# Covering an aromatic patch and its loops: a minibinder on a zinc finger domain

The binder lies across one face of the target, where strands carry a patch of aromatic side chains beside a charged edge, and loops frame both. Greasy side chains can bury themselves on the patch, while the edge and the exposed loop backbone offer partners for charge and hydrogen bonds.

The target is the zinc finger CHC2-type domain-containing protein from Anaerobutyricum hallii, possibly one domain of it. Nobody measured binding here: the structures and the effects alike are computed by a structure prediction model.

Target sequence: MLLFNDEDKRELLEEVSIYNVCDFLGIEYQNAGCRKSILCPDHLNHNDQHYGSCFIYENTNTAHCFVCNKSFDTIDLLRLNGYGYYDALCQLANLSGSLSRFEKQPDKNNFGYPT

Starting minibinder, 72 residues: MSEMEMFIETLGDIVGDERIADEVRRAVREGDGERALREIFARYGELPPEAKHFMDAFLEAYLIRRAAEAQQ

Co-folded model of the target and the binder:
């Protein structure tokens, strides 16, 4: 069973490149000088039709759309593409190539099991 | 980092010309964001096409947001 504590989530956000997530989702990126541009992923808020408003920032592993004035991490990209929060974490874990780090036992210190 | 500071950094990365980027950074440090935008637009014709597209998209959205804020 895959389980994610706060440290696991932080590690996934740092370790799984936004480029890997874009490749997985079929999001194309175009060169813009030293940067890469994507179409804004928040399609309900911004029907972006040309590159040059949303850019990837490798140092923060995020994309930022200057039309929406919003930043998107890898979880945000997955969720905007139909993943629930847990499913997004599972997909990041899969893309990390190290699923075994997240295979855990349910909390055994809690005697109040859901019954 | 402010919206204007992010814009300036990203414009510099797109342009790849440190003189243009430095001039824009100086304008931001010496004035407000609107003066910086006017300085950038004075040099619009010198910019590569991808930088022009970025400036058009940003300026339009930024001015709309500033106008909305002023009405509150």

Two binder helices do the touching. On helix 1, M6, F7 and T10 cover the target's F55, Y57, H64 and F66, I14 sits on A32 and F55, and D13 pairs with R35. On helix 4, F54 and F58 add to the cover on F66, A61 rests on V67, and R65 reaches the loop backbone. This design is the first template; a variant replaces it only when predicted to bind better.

## The N69 end of helix 1

Take E3S/E18P. The binder's E3 packs against the target's N69, at the rim; E18 sits in a loop and touches nothing on the target. Any binding benefit from this pair of mutations?

None; it's a predicted liability, and the template stays. S3 now hydrogen-bonds to N69, but R65 loses its hydrogen bonds to the backbone of F66 and V67. That loss may explain the drop, though the contacts can't say which mutation causes it.

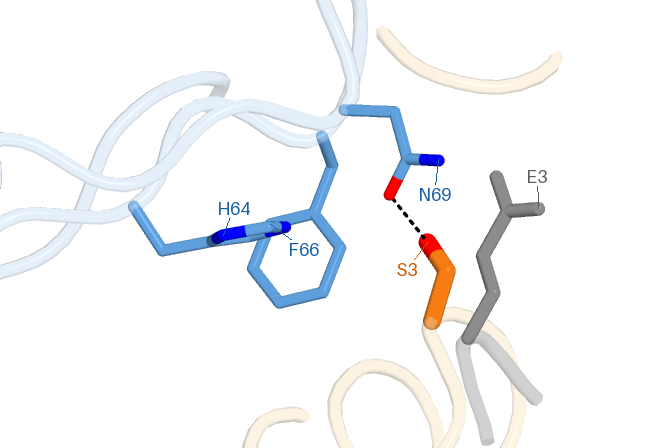
E3S, with the old side chain in gray, the new one in orange and the target's H64, F66 and N69 in blue. In every panel, a dashed line is a polar contact in that particular model; only those that persist from model to model count as bonds in the text.

Next comes E3N/M6L/L59A. E3 packs on N69, M6 lies on Y57, H64 and F66, and L59 has no steady target contact. The variant is a better binder than the template: agree or disagree?

Disagree; it is predicted to bind worse, and the template stays. N3 hydrogen-bonds to H64 instead, and L6 covers the same three residues as M6 did. R65 again loses its backbone hydrogen bonds, a likely part of the cost, despite new packing by E50 on A32 and A57 on S53.

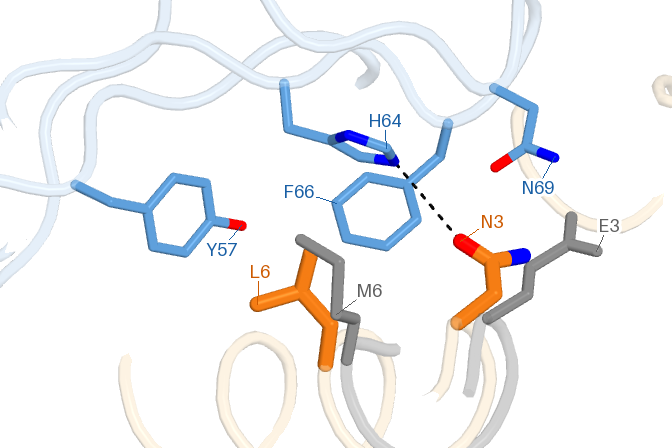
M6L and E3N, beside the target's Y57, H64, F66 and N69.

Now E3D/F58W/R65K. E3 packs on N69, F58 packs on F66, and R65 hydrogen-bonds to the backbone of F66 and V67. Does binding survive intact?

No, it is expected to weaken, so the template is kept. D3 hydrogen-bonds to N69 and W58 still covers F66, but K65 holds nothing steadily. Lysine has fewer hydrogen-bonding groups than arginine, which may be why the loop is let go; the other two mutations could also contribute.

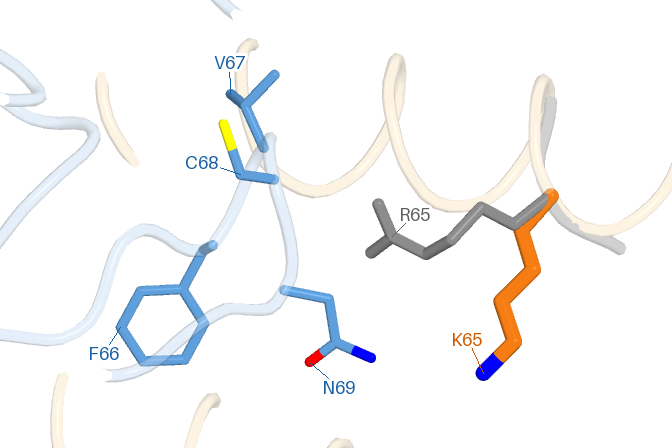
R65K, beside the target's F66, V67, C68 and N69.

## The aromatic patch and the charged edge

Consider E3H/T10L/E50I. E3 packs on N69. T10 packs on F55 and F66 and hydrogen-bonds to Y57. E50 only grazes G33. If these were made, would binding to the target suffer?

Yes, and badly, by prediction; the template stays. The model no longer places the binder reliably, so there are no new contacts to read. Leucine cannot make threonine's hydrogen bond to Y57, one plausible reason among three mutations.

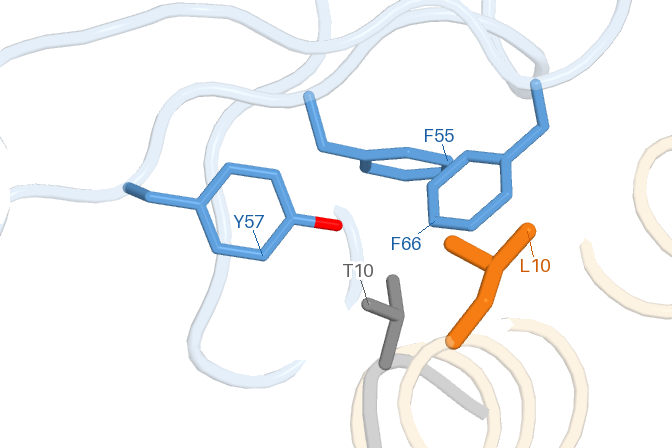
T10L, with the variant laid onto the earlier design's pose, beside the target's F55, Y57 and F66.

In M6L/E39A/A57V, M6 covers Y57, H64 and F66, E39 touches nothing on the target, and A57 brushes S53 and V67. Any binding benefit?

Yes, a predicted benefit, and all three mutations enter the template. L6 keeps the contacts of M6, while V57 now packs firmly on S53. Valine's larger greasy surface may help there, but the trial doesn't separate the three.

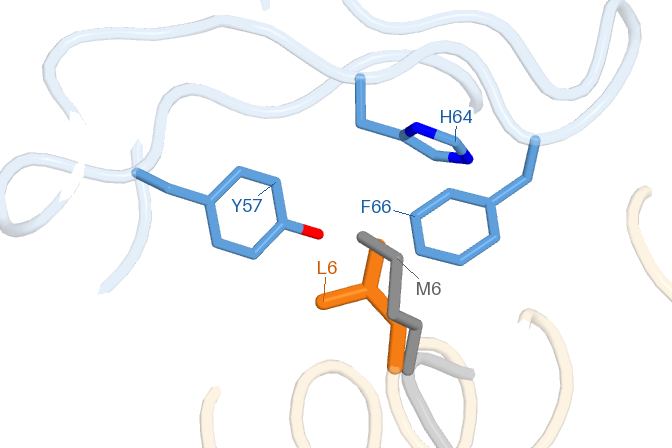
M6L, beside the target's Y57, H64 and F66.

With D13E/F54Y/A61V, three contact residues change. D13 shares a backbone-backbone hydrogen bond with C34, packs on C34 and R35, and forms a salt bridge with R35. F54 packs on F55 and F66, and A61 on V67. Is this variant the better binder?

Disagree, if you were tempted to say so: it is predicted to bind far worse, and the template stands. E13 keeps the salt bridge and the backbone bond, and V61 still meets V67. Y54, however, leaves F55 and F66 for A32, Y51, G52 and the backbone of N31. Tyrosine's added polar group may favor that move, at the patch's expense.

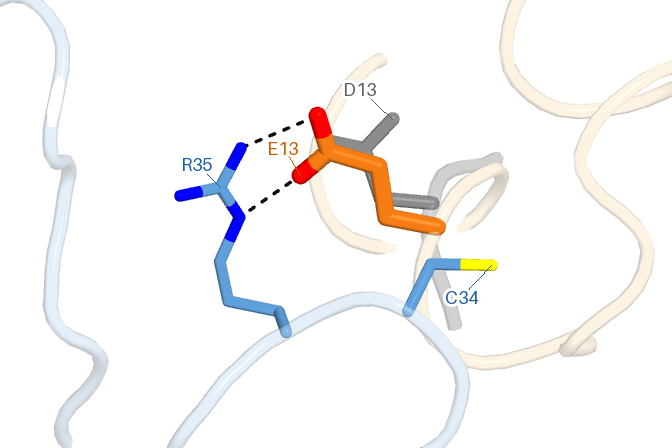
D13E, beside the target's C34 and R35.

Then E3K/L6W/I14R. E3 packs on N69, L6 on Y57, H64 and F66, and I14 on A32 and F55. Does binding survive these three intact?

No, the model expects a severe loss, and the template is unchanged. The binder has no dependable placement, so its contacts can't be compared. R14 would put a charge where a greasy side chain was buried, a likely problem, though K3 and the bulky W6 may share the blame.

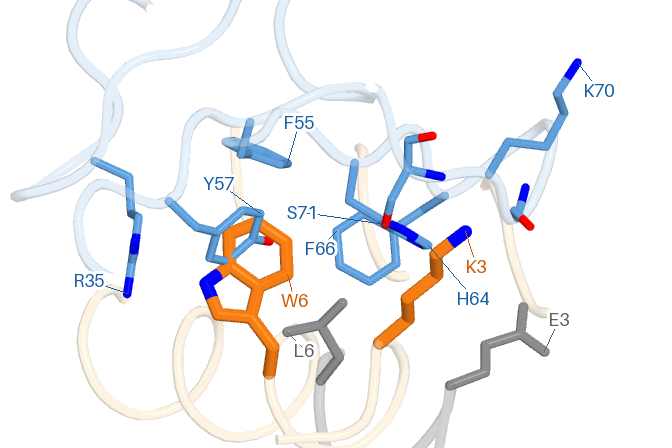
L6W and E3K, with the variant laid onto the earlier design's pose, beside the target's R35, F55, Y57, H64, F66, N69, K70 and S71.

## Behind the contact surface

V24A is a single mutation on helix 2, at a residue without steady target contact. If it were made, would binding suffer?

No, binding would actually improve, according to the model, and A24 joins the template. It touches the target no more than V24 did, so the contacts don't explain the gain. Alanine suits helices better than valine does, so a steadier binder is one possibility.

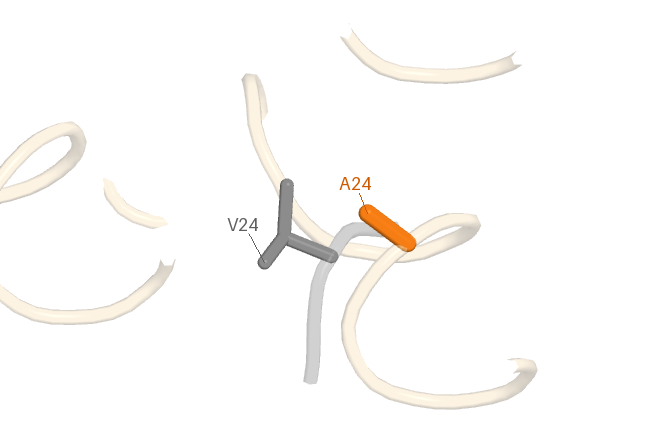
V24A, with the old binder laid onto the new pose; no target residue is close enough to be drawn.

I40L/L59A/I64R also works away from the target: none of the three old residues, on helices 3 and 4, makes a steady contact. Any binding benefit?

Yes, a predicted one, and all three are carried forward. The new residues don't touch the target either. The reason probably lies within the binder, but neither it nor the mutation responsible can be read from the contacts.

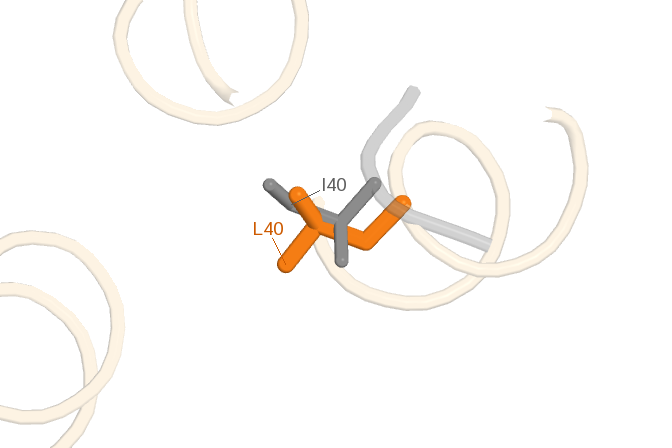
I40L; no target residue is close enough to be drawn.

## Position 6 and the charged edge again

L6M/A24V/L40I restores three earlier residues. L6 covers Y57, H64 and F66; A24 and L40 touch nothing on the target. The variant binds better than the template: agree or disagree?

Disagree; the prediction is much weaker binding, and the template stays. M6 covers the same three residues, but D13 no longer packs on C34, and the binder's R25 comes near the target's R35. Two positive charges close together repel, which may add to the loss.

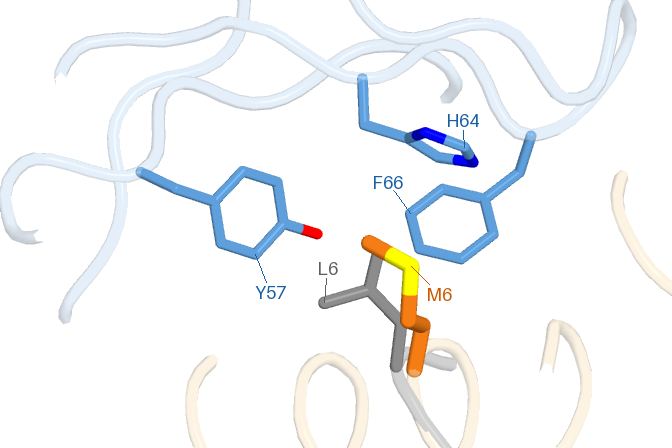
L6M, beside the target's Y57, H64 and F66.

In L6H/V57A, L6 lies on Y57, H64 and F66, and V57 packs on S53. Does binding survive intact?

No, it is predicted to weaken, and the template holds. H6 keeps all three contacts and adds a hydrogen bond to Y57, while A57 merely brushes S53 and V67. A more polar side chain on the patch and a smaller one by the loop could each cost something.

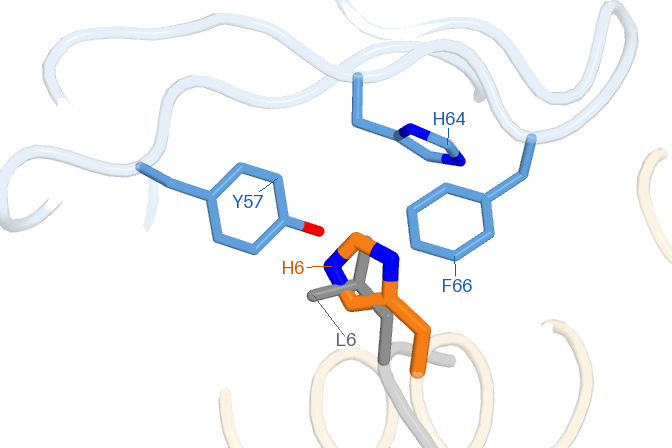
L6H, beside the target's Y57, H64 and F66.

D13W stands alone. D13 has its backbone-backbone hydrogen bond with C34, its packing on C34 and R35, and its salt bridge with R35. Would binding suffer from the swap?

Yes, heavily, by the model's reckoning; the template keeps D13. W13 still packs on C34 and R35, but both the salt bridge and the backbone bond are gone, and I14 loses A32. Tryptophan has no negative charge to offer R35, the likeliest reason.

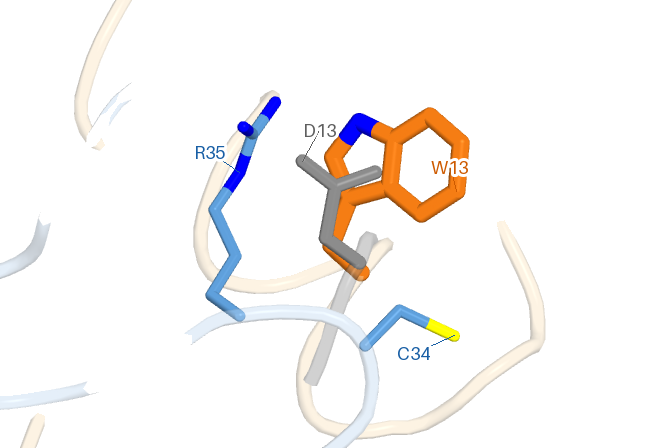
D13W, beside the target's C34 and R35.

L6M now comes by itself, with L6 on Y57, H64 and F66. Any binding benefit?

No benefit and no harm, as far as the model can tell; the template keeps L6. M6 covers the same residues, as befits two greasy side chains of similar size. H53 also gains H50, and V57 gains V67, without a predicted improvement. The big loss when L6M came with A24V and L40I therefore needs those companions.

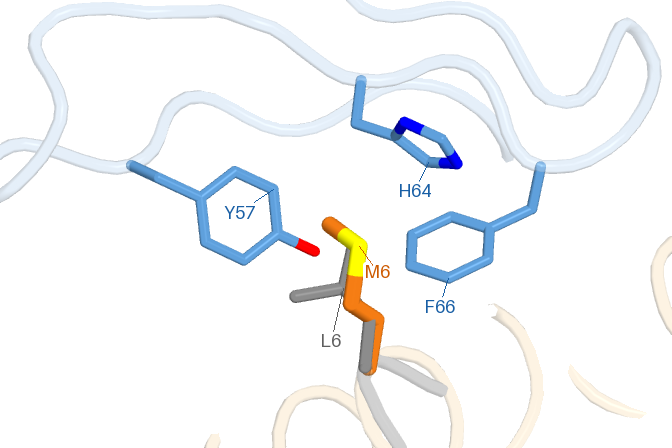
L6M, made alone, beside the target's Y57, H64 and F66.

## Helix 4 and the loops

R65W is another single mutation. R65 hydrogen-bonds to the backbone of F66 and V67. Is the variant a better binder than the template?

Disagree; it is predicted to be far worse, and R65 stays. W65 just grazes V67, and A61 loses its packing there. Tryptophan is large but poorly equipped to replace arginine's hydrogen bonds, which probably matters most.

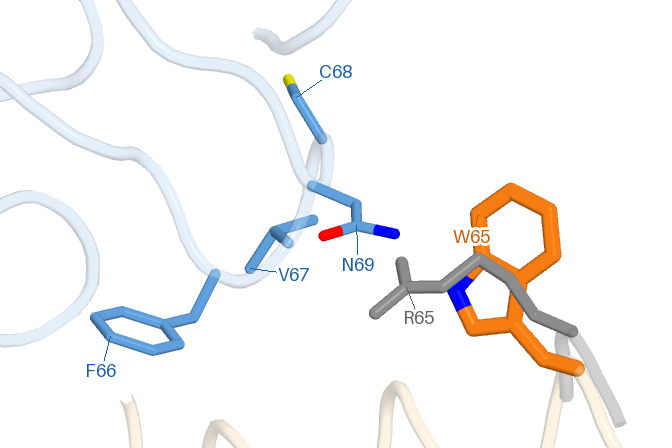
R65W, beside the target's F66, V67, C68 and N69.

A21P/L47F changes two loop residues, neither in steady contact with the target. Does binding survive intact?

Yes, and it is predicted to improve, so both enter the template. P21 and F47 stay clear of the target, while H53 packs on H50 and V57 on V67. Those same gains came with L6M alone and brought no benefit, so they don't explain this one. Proline may stiffen its loop, but F47 could matter as much.

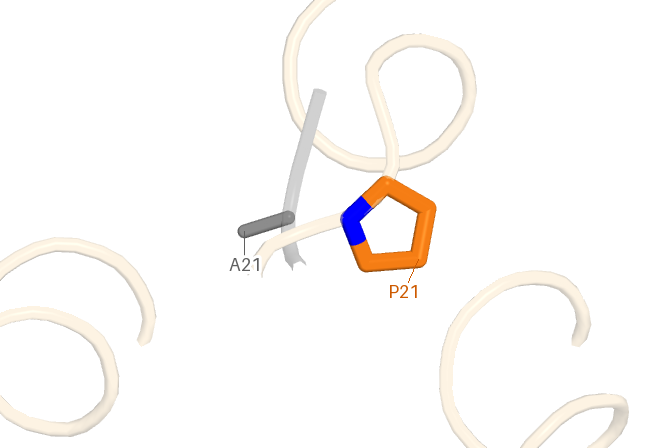
A21P, with the old binder laid onto the new pose; no target residue is close enough to be drawn.

For D13F/A61M, D13 has its backbone-backbone hydrogen bond with C34 and its packing and salt bridge on R35, and A61 packs on V67. If both were changed, would binding suffer?

Yes, a large loss is predicted, and the template stays. No trustworthy placement remains to show contacts. Phenylalanine can't form the salt bridge, a probable cause, though the bulkier M61 may also play a part.

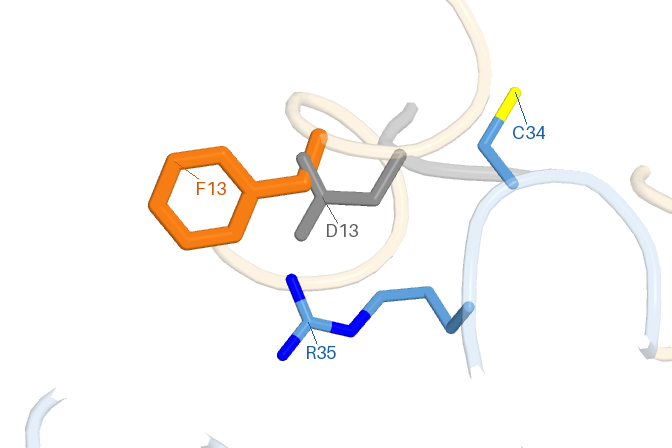
D13F, beside the target's C34 and R35.

F58E changes one residue, F58, which packs on F66. Any binding benefit?

None; it's a serious predicted liability, and F58 remains. The model can't settle on a pose. Glutamate brings a negative charge where an aromatic ring lay against another, which probably undoes the packing.

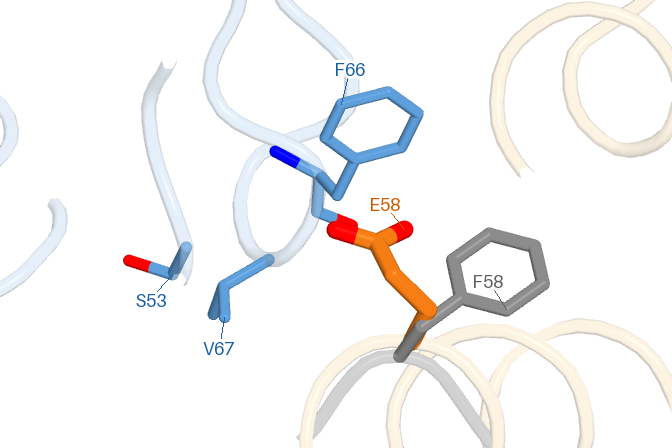
F58E, with the variant laid onto the earlier design's pose, beside the target's S53, F66 and V67.

## What this target wants from a binder

The best design overall is the template that took in A21P/L47F, predicted to bind far better than the start.

Final sequence: MSEMELFIETLGDIVGDERIPDEARRAVREGDGERALRALFARYGEFPPEAKHFMDVFAEAYLRRRAAEAQQ

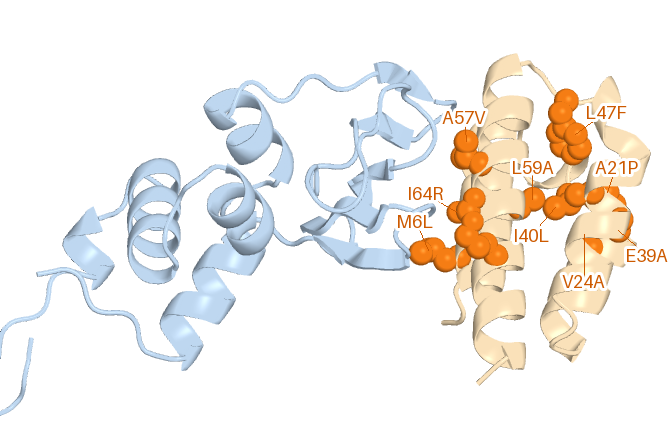
The whole final complex, target in pale blue and binder in pale orange, with side chains that differ from the start as orange spheres.

The predictions favor a greasy side chain at position 6, where leucine and methionine do equally well, and an aromatic ring at 58, where a charge is very costly. F54, I14 and T10 complete the cover of the patch; their replacements failed only in company, so their own worth is less certain.

At the edge, keep D13 for R35: an aromatic side chain there forfeits the salt bridge. Keep R65 for the loop backbone, since tryptophan fails alone and lysine fails alongside other changes. Valine at 57 and small alanine at 61 look sensible, and E3 has outlasted every replacement, but no variant tests these three alone.

Avoid charge on the aromatic patch and bulk in place of a polar anchor. Look behind the interface too: V24A alone is predicted to help without touching the target.